# Nanobody mutations against a plasmid maintenance system antidote protein

Target, plasmid maintenance system antidote protein: MKYDINILKGIRPGIIIERDLHRLNLSQIDLARKIGEYPSRITEIIKGRRKLNIPLSLKLEQEMGYETGFLMTLQVFYEIRLVENRQQPTPDITKLSPSLFWDTKIEKIDWQRHKRAVIERVMAYGNAEEKAEIRRFYGDQQIEKYARPANSYRIAYRAKPKST

Starting nanobody, numbered sequentially along the chain: QVQLVESGGGLVQPGGSLRLSCAASGFTVSSHNMAWFRQAPGKEREGVSWLISVIDWATYVDSVKDRFTISRHNANNTVYLQMNMLKPEDTAIYYCAADSAPFFYEGAGYFNYWGQGTQVTVSS

A model of the two together, with the target as the first chain:
């Protein structure tokens, strides 16, 4: 099987393996048998509870028909993204009302990946302090780029705030 | 305007079934990563099921595998969660979520559109 890795970046390898086992009508037990591994190790990889290593990835790539290095490259991109998310700078969350972000934990937001949605939400529903903080964090150019409604629709994904 | 509206929650006995619906507007469900998350009282919001757009694949957290099925119906722009063999630990507010990015991660922080939630209560 050949995949364009650039469209799969961010998907952990266990998900791709699970999908391709389904396509091949092959069970996790059958895969484990074919590559000489315990079924539980395959299950843990598929569920994301155990990270893939190079020796196992080579066995999987050969059996599943992937190009050599495909699965480990996905694993590396996935792990890099997890680290980057923990290390990215954040706005001052003490200036952001939890009610504005009721639908997720504010400390878990990926502020760079979801920049547009954060800006749209805060500029539509935020109070003056919240708008000022998001403008400080992203900069005026980003606010101007994303605060304007594109093609006449708006985000409507939270309860109306009580602020004035 | 992007909007997600969940429905279908309620009270059900253990072993029962419910089907949740997530009606979407402002985007096409087939072009987005779609997910169901749930949050029980005093617990963190956790992922339940995902539809991964780029590979057209559904995946599930272990605790619901083989009991829950996520699906979409493109004609009415709706995503469903069929919940069978319900257990008391499935009691939670269930949220529909969407992510327009071209790549996929499982965590709640990677989803930028959310519904208001629908309560599911499993008790005898």
């Amino acid at each position: 099987m050949k995949y364009d890795i650039n469209i799969l970046k961010g998907i952990r390898p266990g998900i791709i393996i699970e999908r391709d086992l389904h396509r091949l009508n092959l069970s996790q037990i059958d895969l484990a048998r074919k590559i000489g591994e315990y079924p539980s190790r395959i299950t843990e990889i598929i569920k994301g509870r155990r990270k893939l290593n190079i020796p196992l990835s080579l066995k999987l790539e050969q059996e599943m028909g992937y190009e050599t290095g495909f699965l480990m490259t996905l694993q590396v991109f996935y792990e890099i993204r997890l680290v980057e998310n923990r290390q990215q700078p954040t706005p001052d969350i003490t200036k952001l009302s939890p009610s504005l972000f009721w639908d997720t934990k504010i400390e878990k937001i990926d502020w760079q990946r979801h920049k547009r949605a954060v800006i749209e939400r805060v500029m539509a529903y935020g109070n003056a302090e919240e708008k000022a903080e998001i403008r400080r964090f992203y900069g005026d150019q980003q606010i101007e780029k994303y605060a304007r409604p594109a093609n006449s629709y708006r985000i409507a994904y939270r309860a109306k705030p009580k602020s004035t | 305007q992007v909007q997600l509206v969940e429905s279908g929650g309620g009270l059900v006995q253990p072993g029962g079934s419910l089907r949740l619906s997530c009606a979407a507007s402002g985007f096409t469900v087939s072009s987005h990563n779609m997910a169901w998350f749930r949050q029980a009282p005093g617990k963190e919001r956790e992922g339940v099921s995902w539809l991964i757009s780029v590979i057209d694949w559904a995946t599930y957290v272990d605790s619901v595998k083989d009991r829950f099925t996520i699906s979409r119906h493109n004609a009415n722009n709706t995503v469903y969660l069929q919940m069978n063999m319900l257990k008391p630990e499935d009691t939670a507010i269930y949220y529909c979520a969407a992510d327009s990015a071209p790549f996929f991660y499982e965590g709640a922080g990677y989803f930028n559109y959310w519904g208001q939630g629908t309560q599911v209560t499993v008790s005898s």

All structures here were predicted, and each effect came from comparing those computed interfaces rather than from a measurement.

## CDR2 and the target's I16 to H22 stretch

Trial 1 made the CDR2 mutation I55V, shortening a side chain that lay against the target's I16 and R19. The modelled interface deteriorated. V55 only grazed the target's I7, L8 and I11, and in the shifted pose the binder's W57 lost E18 and H22, although it picked up Y3 and I16. Isoleucine's extra carbon probably helped keep the loop seated.

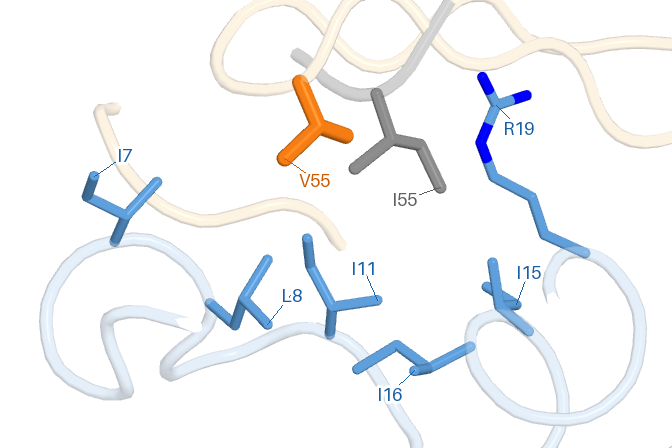
I55V near the target's I11, I16 and R19, with the old side chain gray, the new one orange and target residues blue. Throughout, dashed lines are the polar contacts of just the one model drawn; the text follows the consensus of the predictions, so the two can differ.

Trial 2 combined V54W and W57G in CDR2 with Y105E in CDR3. V54 had brushed the target's I7 and I11, W57 had covered E18, R19 and H22 and hydrogen-bonded to E18, and Y105 had rested on Y78 and R81. The modelled interface deteriorated sharply, with no reliable placement for the binder. Losing aromatic rings or adding bulk at 54 could have been responsible, but the effects could not be separated.

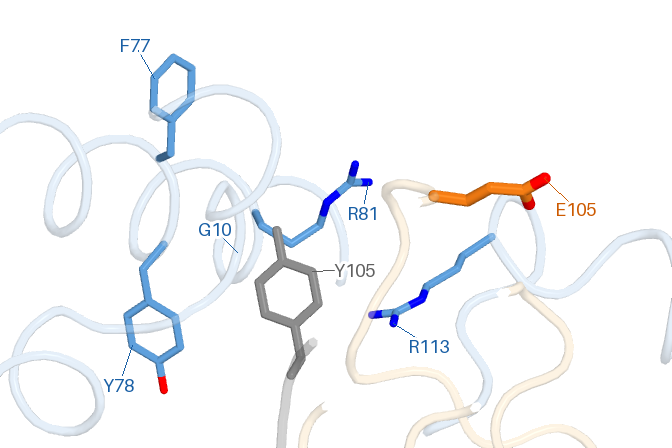
Y105E laid onto the earlier pose, near the target's F77, Y78 and R81.

## The CDR3 loop

Trial 3 was D99G, removing a CDR3 aspartate that had only faint contact with the target's R113 and H114. The modelled interface improved, and this became the working design. The pose shifted, but G99 had no consistent partner, so direct contacts did not explain the gain. Glycine's flexibility may have let the loop settle differently.

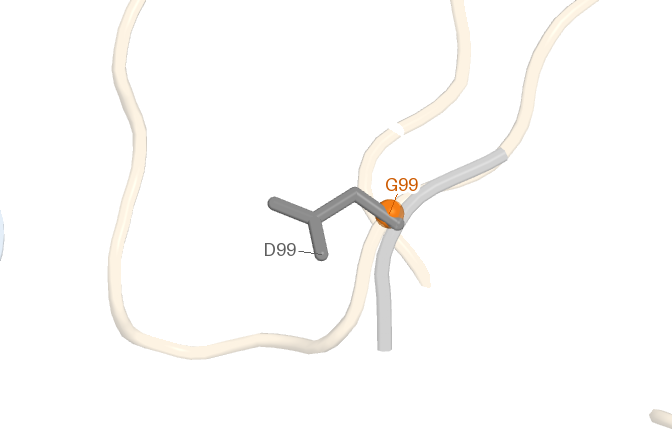
D99G, with the old binder laid onto the new pose and no target residue close enough to draw.

In trial 4, F104A cut back a ring that, in the working design, only skimmed the target's G10. A large deterioration of the modelled interface followed, and the binder could not be placed with confidence. So light a contact hardly accounted for that. The ring may have supported the loop's shape or covered nonpolar surface around the target's I15, which it had touched in the starting design.

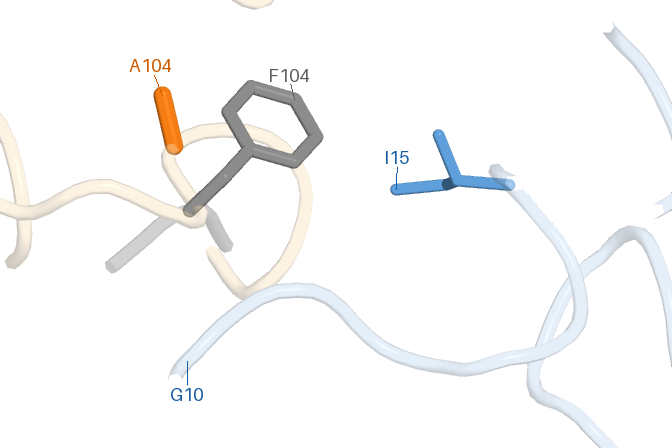
F104A laid onto the earlier pose, beside the target's G10 and I15.

Trial 5, P102N, replaced a proline with no regular target contact. This improved the modelled interface, and N102 joined G99 in the working design. The pose adjusted, and N102 made a hydrogen bond involving the backbone with the target's R81. Proline restricts the chain and lacks an amide hydrogen, so removing it plausibly let the loop adopt the geometry for that bond.

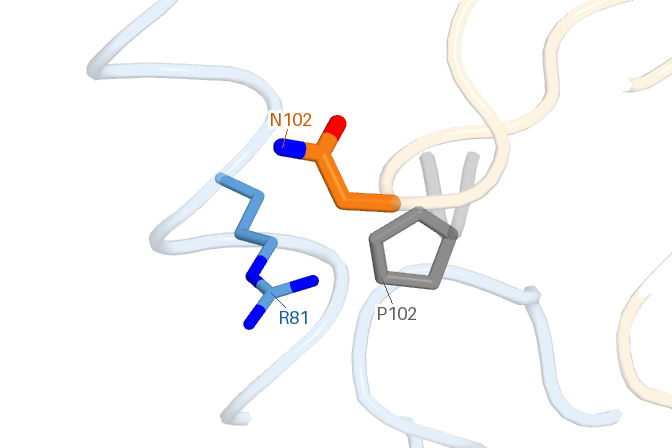
P102N and the target's R81, with the old binder laid onto the new pose.

## Aromatic positions in CDR2 and CDR3

Trial 6 tried W57Y, where the tryptophan lay across the target's E18, R19 and H22. The modelled interface was essentially unchanged, and W57 stayed. Tyrosine covered the same residues, reached I15 and hydrogen-bonded to E18 and H22. Either ring apparently gave these polar side chains a broad face to lie against, and the added bonds brought no net gain.

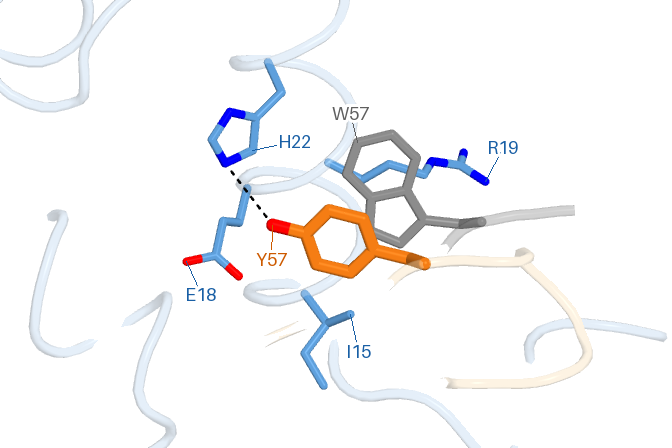
W57Y with the target's I15, E18, R19 and H22.

Trial 7 brought together H32Y in CDR1 and F103I and Y105I in CDR3. H32 had no lasting contact, F103 sat against the target's G10, Y78, R81, L82 and N85, and Y105 just reached Y78. The modelled interface held level, so none was kept. Y32 stayed clear of the target, I103 retained the phenylalanine's partners and I105 met L82, while the binder's I52 slipped off the target's I11. Gains and losses may have cancelled.

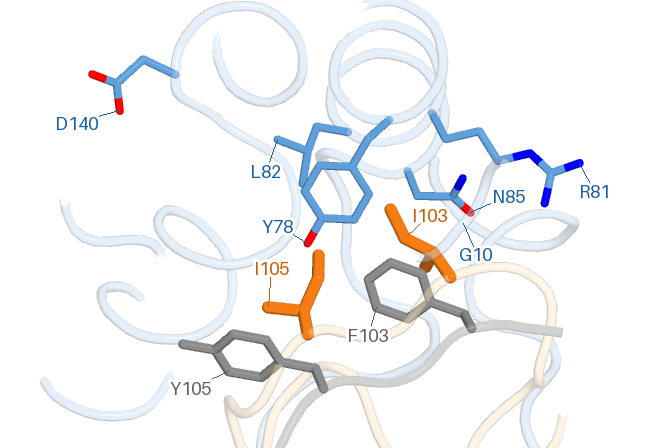
F103I and Y105I near the target's G10, Y78, R81, L82 and N85.

With W57Q, trial 8 put an amide in place of the ring spanning the target's E18, R19 and H22. Here the modelled interface deteriorated. The pose moved and Q57 held only R19. Glutamine can form hydrogen bonds, but it probably lacked the flat surface that tryptophan and tyrosine offered this helix.

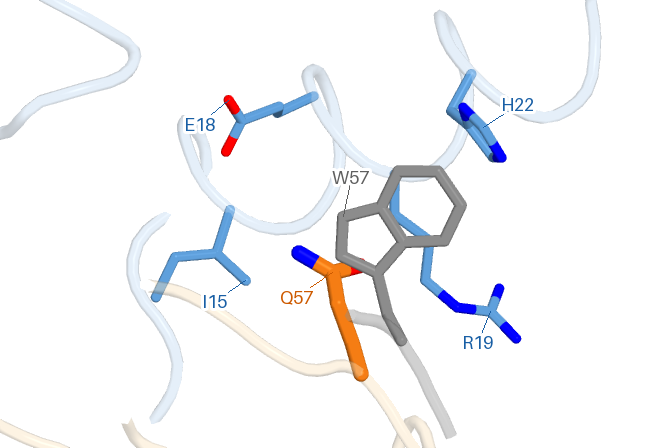
W57Q beside the target's I15, E18, R19 and H22.

Trial 9 was F104K. By now F104 shared a backbone-to-backbone hydrogen bond with the target's G10 and leaned on I15. The modelled interface deteriorated severely, leaving no dependable pose. Lysine, like alanine, has the backbone groups for that bond, so both results suggested that the large nonpolar side chain itself mattered.

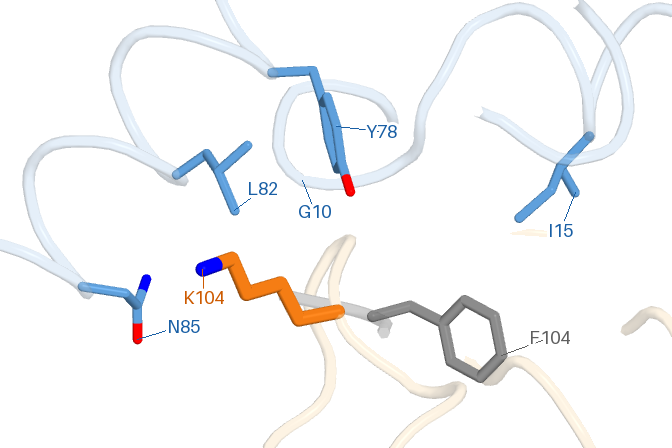
F104K laid onto the earlier pose, near the target's G10, I15 and Y78.

## Charged and polar residues on both loops

Trial 10 combined I55L, E106D and Y110R. I55 contacted the target's I11, I16 and R19, E106 formed a salt bridge with R12, and Y110 lay against N85. The result was a steep deterioration of the modelled interface, and the prediction found no convincing arrangement. Leucine's different branching or a new positive charge near the target's R136 might have interfered, but this trial could not single out either.

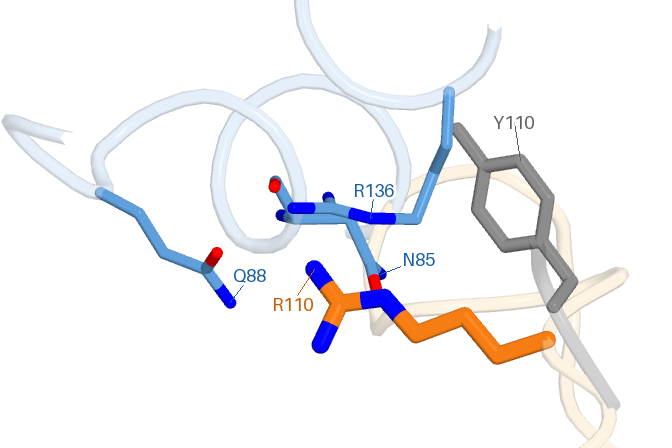
Y110R laid onto the earlier pose, near the target's N85, Q88 and R136.

Trial 11, W57D, placed a short acid where the ring had covered the target's E18, R19 and H22. The modelled interface deteriorated. D57 touched only R19, and as the pose shifted, the binder's I52 lost I11 while I55 lost I11 and I16. Repulsion from E18 was possible, but neutral glutamine had also done poorly, making the missing ring the simpler explanation.

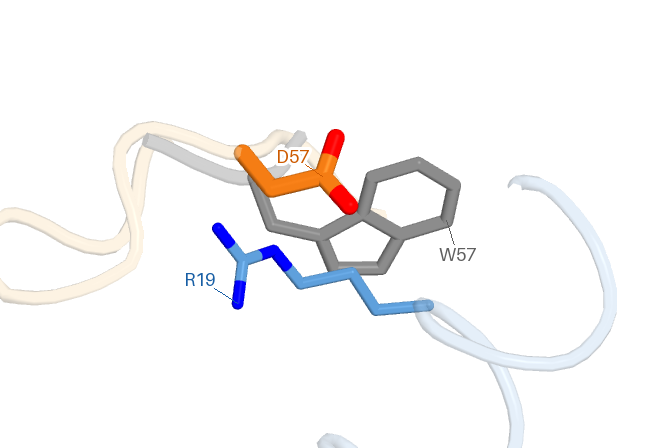
W57D and the target's R19, with the old binder laid onto the new pose.

Trial 12 tested E106D alone, shortening the acid paired with the target's R12. It made no real difference to the modelled interface, and E106 was retained. D106 had no persistent contact, so the salt bridge appeared dispensable. This mutation alone was therefore unlikely to explain trial 10.

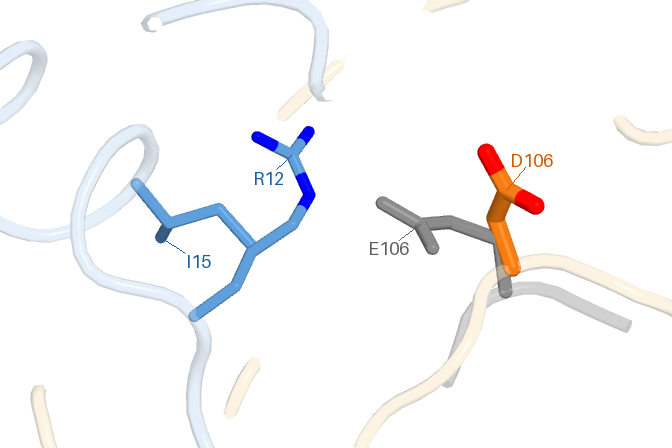
E106D near the target's R12 and I15.

## CDR3 along the target's Y78 to Q88 stretch

Trial 13 was F103S, removing the ring that met the target's G10, Y78, R81, L82 and N85. The modelled interface came out about the same, and serine was not adopted. S103 only grazed R81. The binder's V54 lost I11, N102 lost its bond to R81 and F104 its bond to G10. In exchange, F104 gained contact with I11 and a backbone hydrogen bond with R81, and framework K65 paired with the target's E18. This rearrangement probably compensated for the ring.

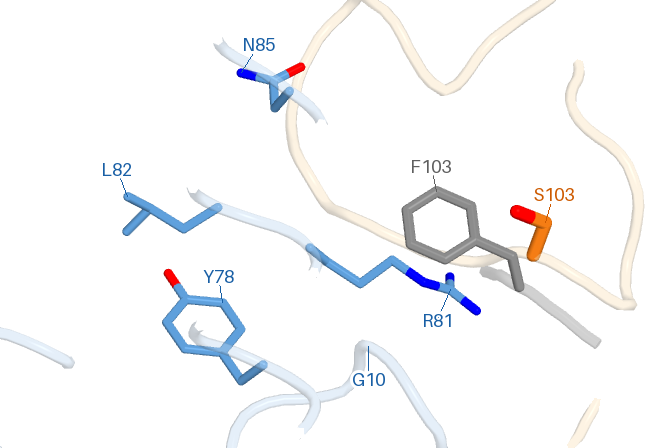
F103S among the target's G10, Y78, R81, L82 and N85.

Trial 14 made F103H, G109Y and Y110T together. F103 had those same partners, G109 had no stable contact, and Y110 touched the target's N85. The modelled interface neither improved nor deteriorated appreciably, and the working design stood. In a different pose, H103 kept only R81, T110 had no regular partner, and Y109 lay along E84, N85 and Q88, hydrogen-bonding to E84. The new tyrosine's contacts may have offset the losses.

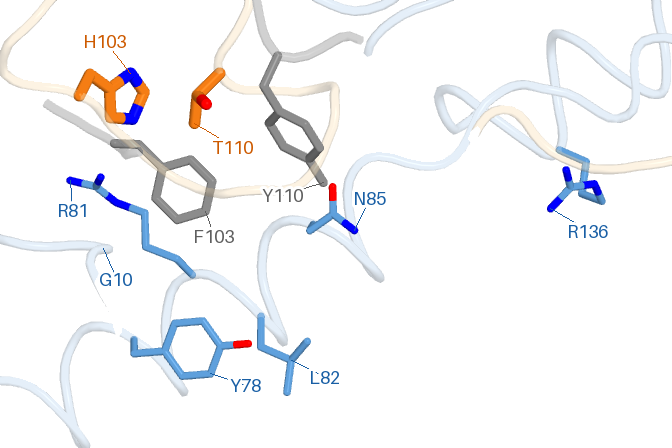
F103H and Y110T near the target's R81, L82, N85 and R136.

Trial 15 combined F103I and Y105I with F111Y. F103 still lay against the target's G10, Y78, R81, L82 and N85, Y105 brushed Y78, and F111 had no consistent contact. The modelled interface improved, and all three entered the working design. In the shifted pose I103 kept every partner but N85, I105 met L82, and Y111 stayed off the target. The isoleucines suited the nonpolar L82, yet they had brought no gain alongside H32Y in trial 7. Contacts did not explain the difference, so the credit belonged to the combination.

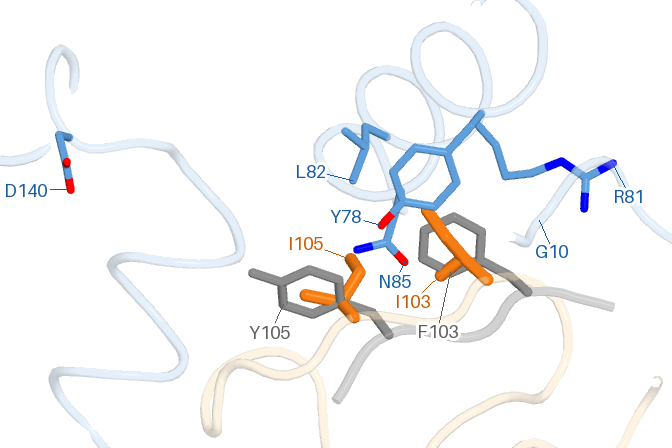
F103I and Y105I beside the target's G10, Y78, R81 and L82.

Trial 16, G109E, added an acid where glycine lightly touched the target's R136. The modelled interface deteriorated greatly. The binder took a different pose, with E109 against the target's T104 and I109. The contacts left the cause unclear. Tyrosine had been tolerated here in trial 14, albeit with other mutations, so charge seemed a likelier problem than size.

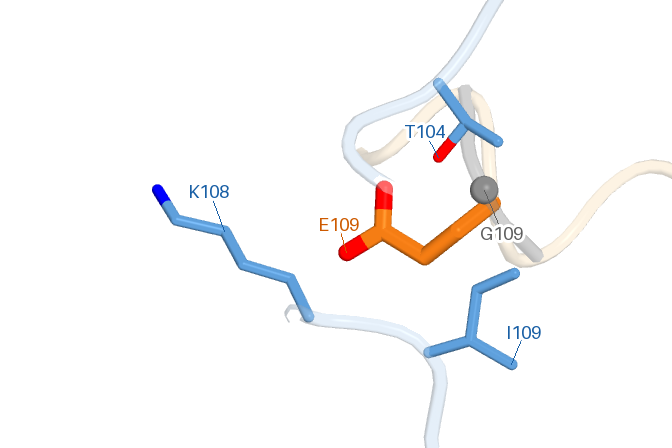
G109E near the target's T104, K108 and I109, with the old binder laid onto the new pose.

## The complete interface

The best design came from trial 15 and carried D99G, P102N, F103I, Y105I and F111Y, all in CDR3. Its modelled interface was confidently predicted and greatly improved over the start.

Final nanobody: QVQLVESGGGLVQPGGSLRLSCAASGFTVSSHNMAWFRQAPGKEREGVSWLISVIDWATYVDSVKDRFTISRHNANNTVYLQMNMLKPEDTAIYYCAAGSANIFIEGAGYYNYWGQGTQVTVSS

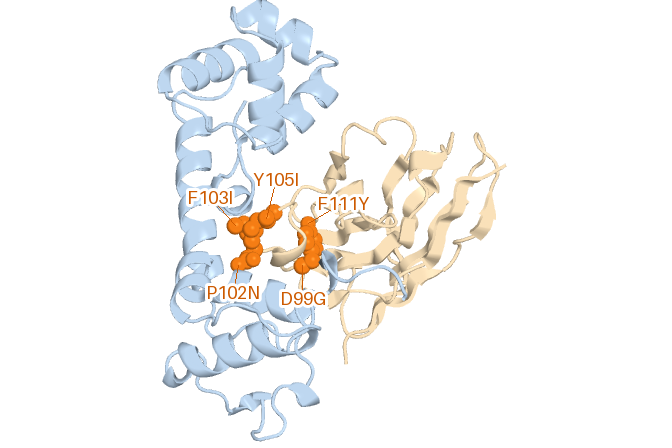
The final complex, with the target pale blue, the binder pale orange and side chains that differ from the start as orange spheres.

In CDR2, the predictions favored an aromatic ring at 57, tryptophan or tyrosine, across the target's E18, R19 and H22. They preferred isoleucine to valine at 55, which joined I52 and V54 around the target's I11. The binder's T59 bonded to E18, and Y60 and D62 to K47, though these positions were never varied.

In CDR3, they favored phenylalanine at 104, against the target's I15, with backbone hydrogen bonds involving G10 and Y78. Glycine at 99 and asparagine at 102 each helped, and isoleucines at 103 and 105 fitted against the target's L82 when accompanied by Y111. Position 103 tolerated varied side chains, and the salt bridge from E106 to R12 appeared optional.

The mutations to avoid, by these predictions, were valine at 55, glutamine or aspartate at 57, and above all alanine or lysine at 104 and glutamate at 109.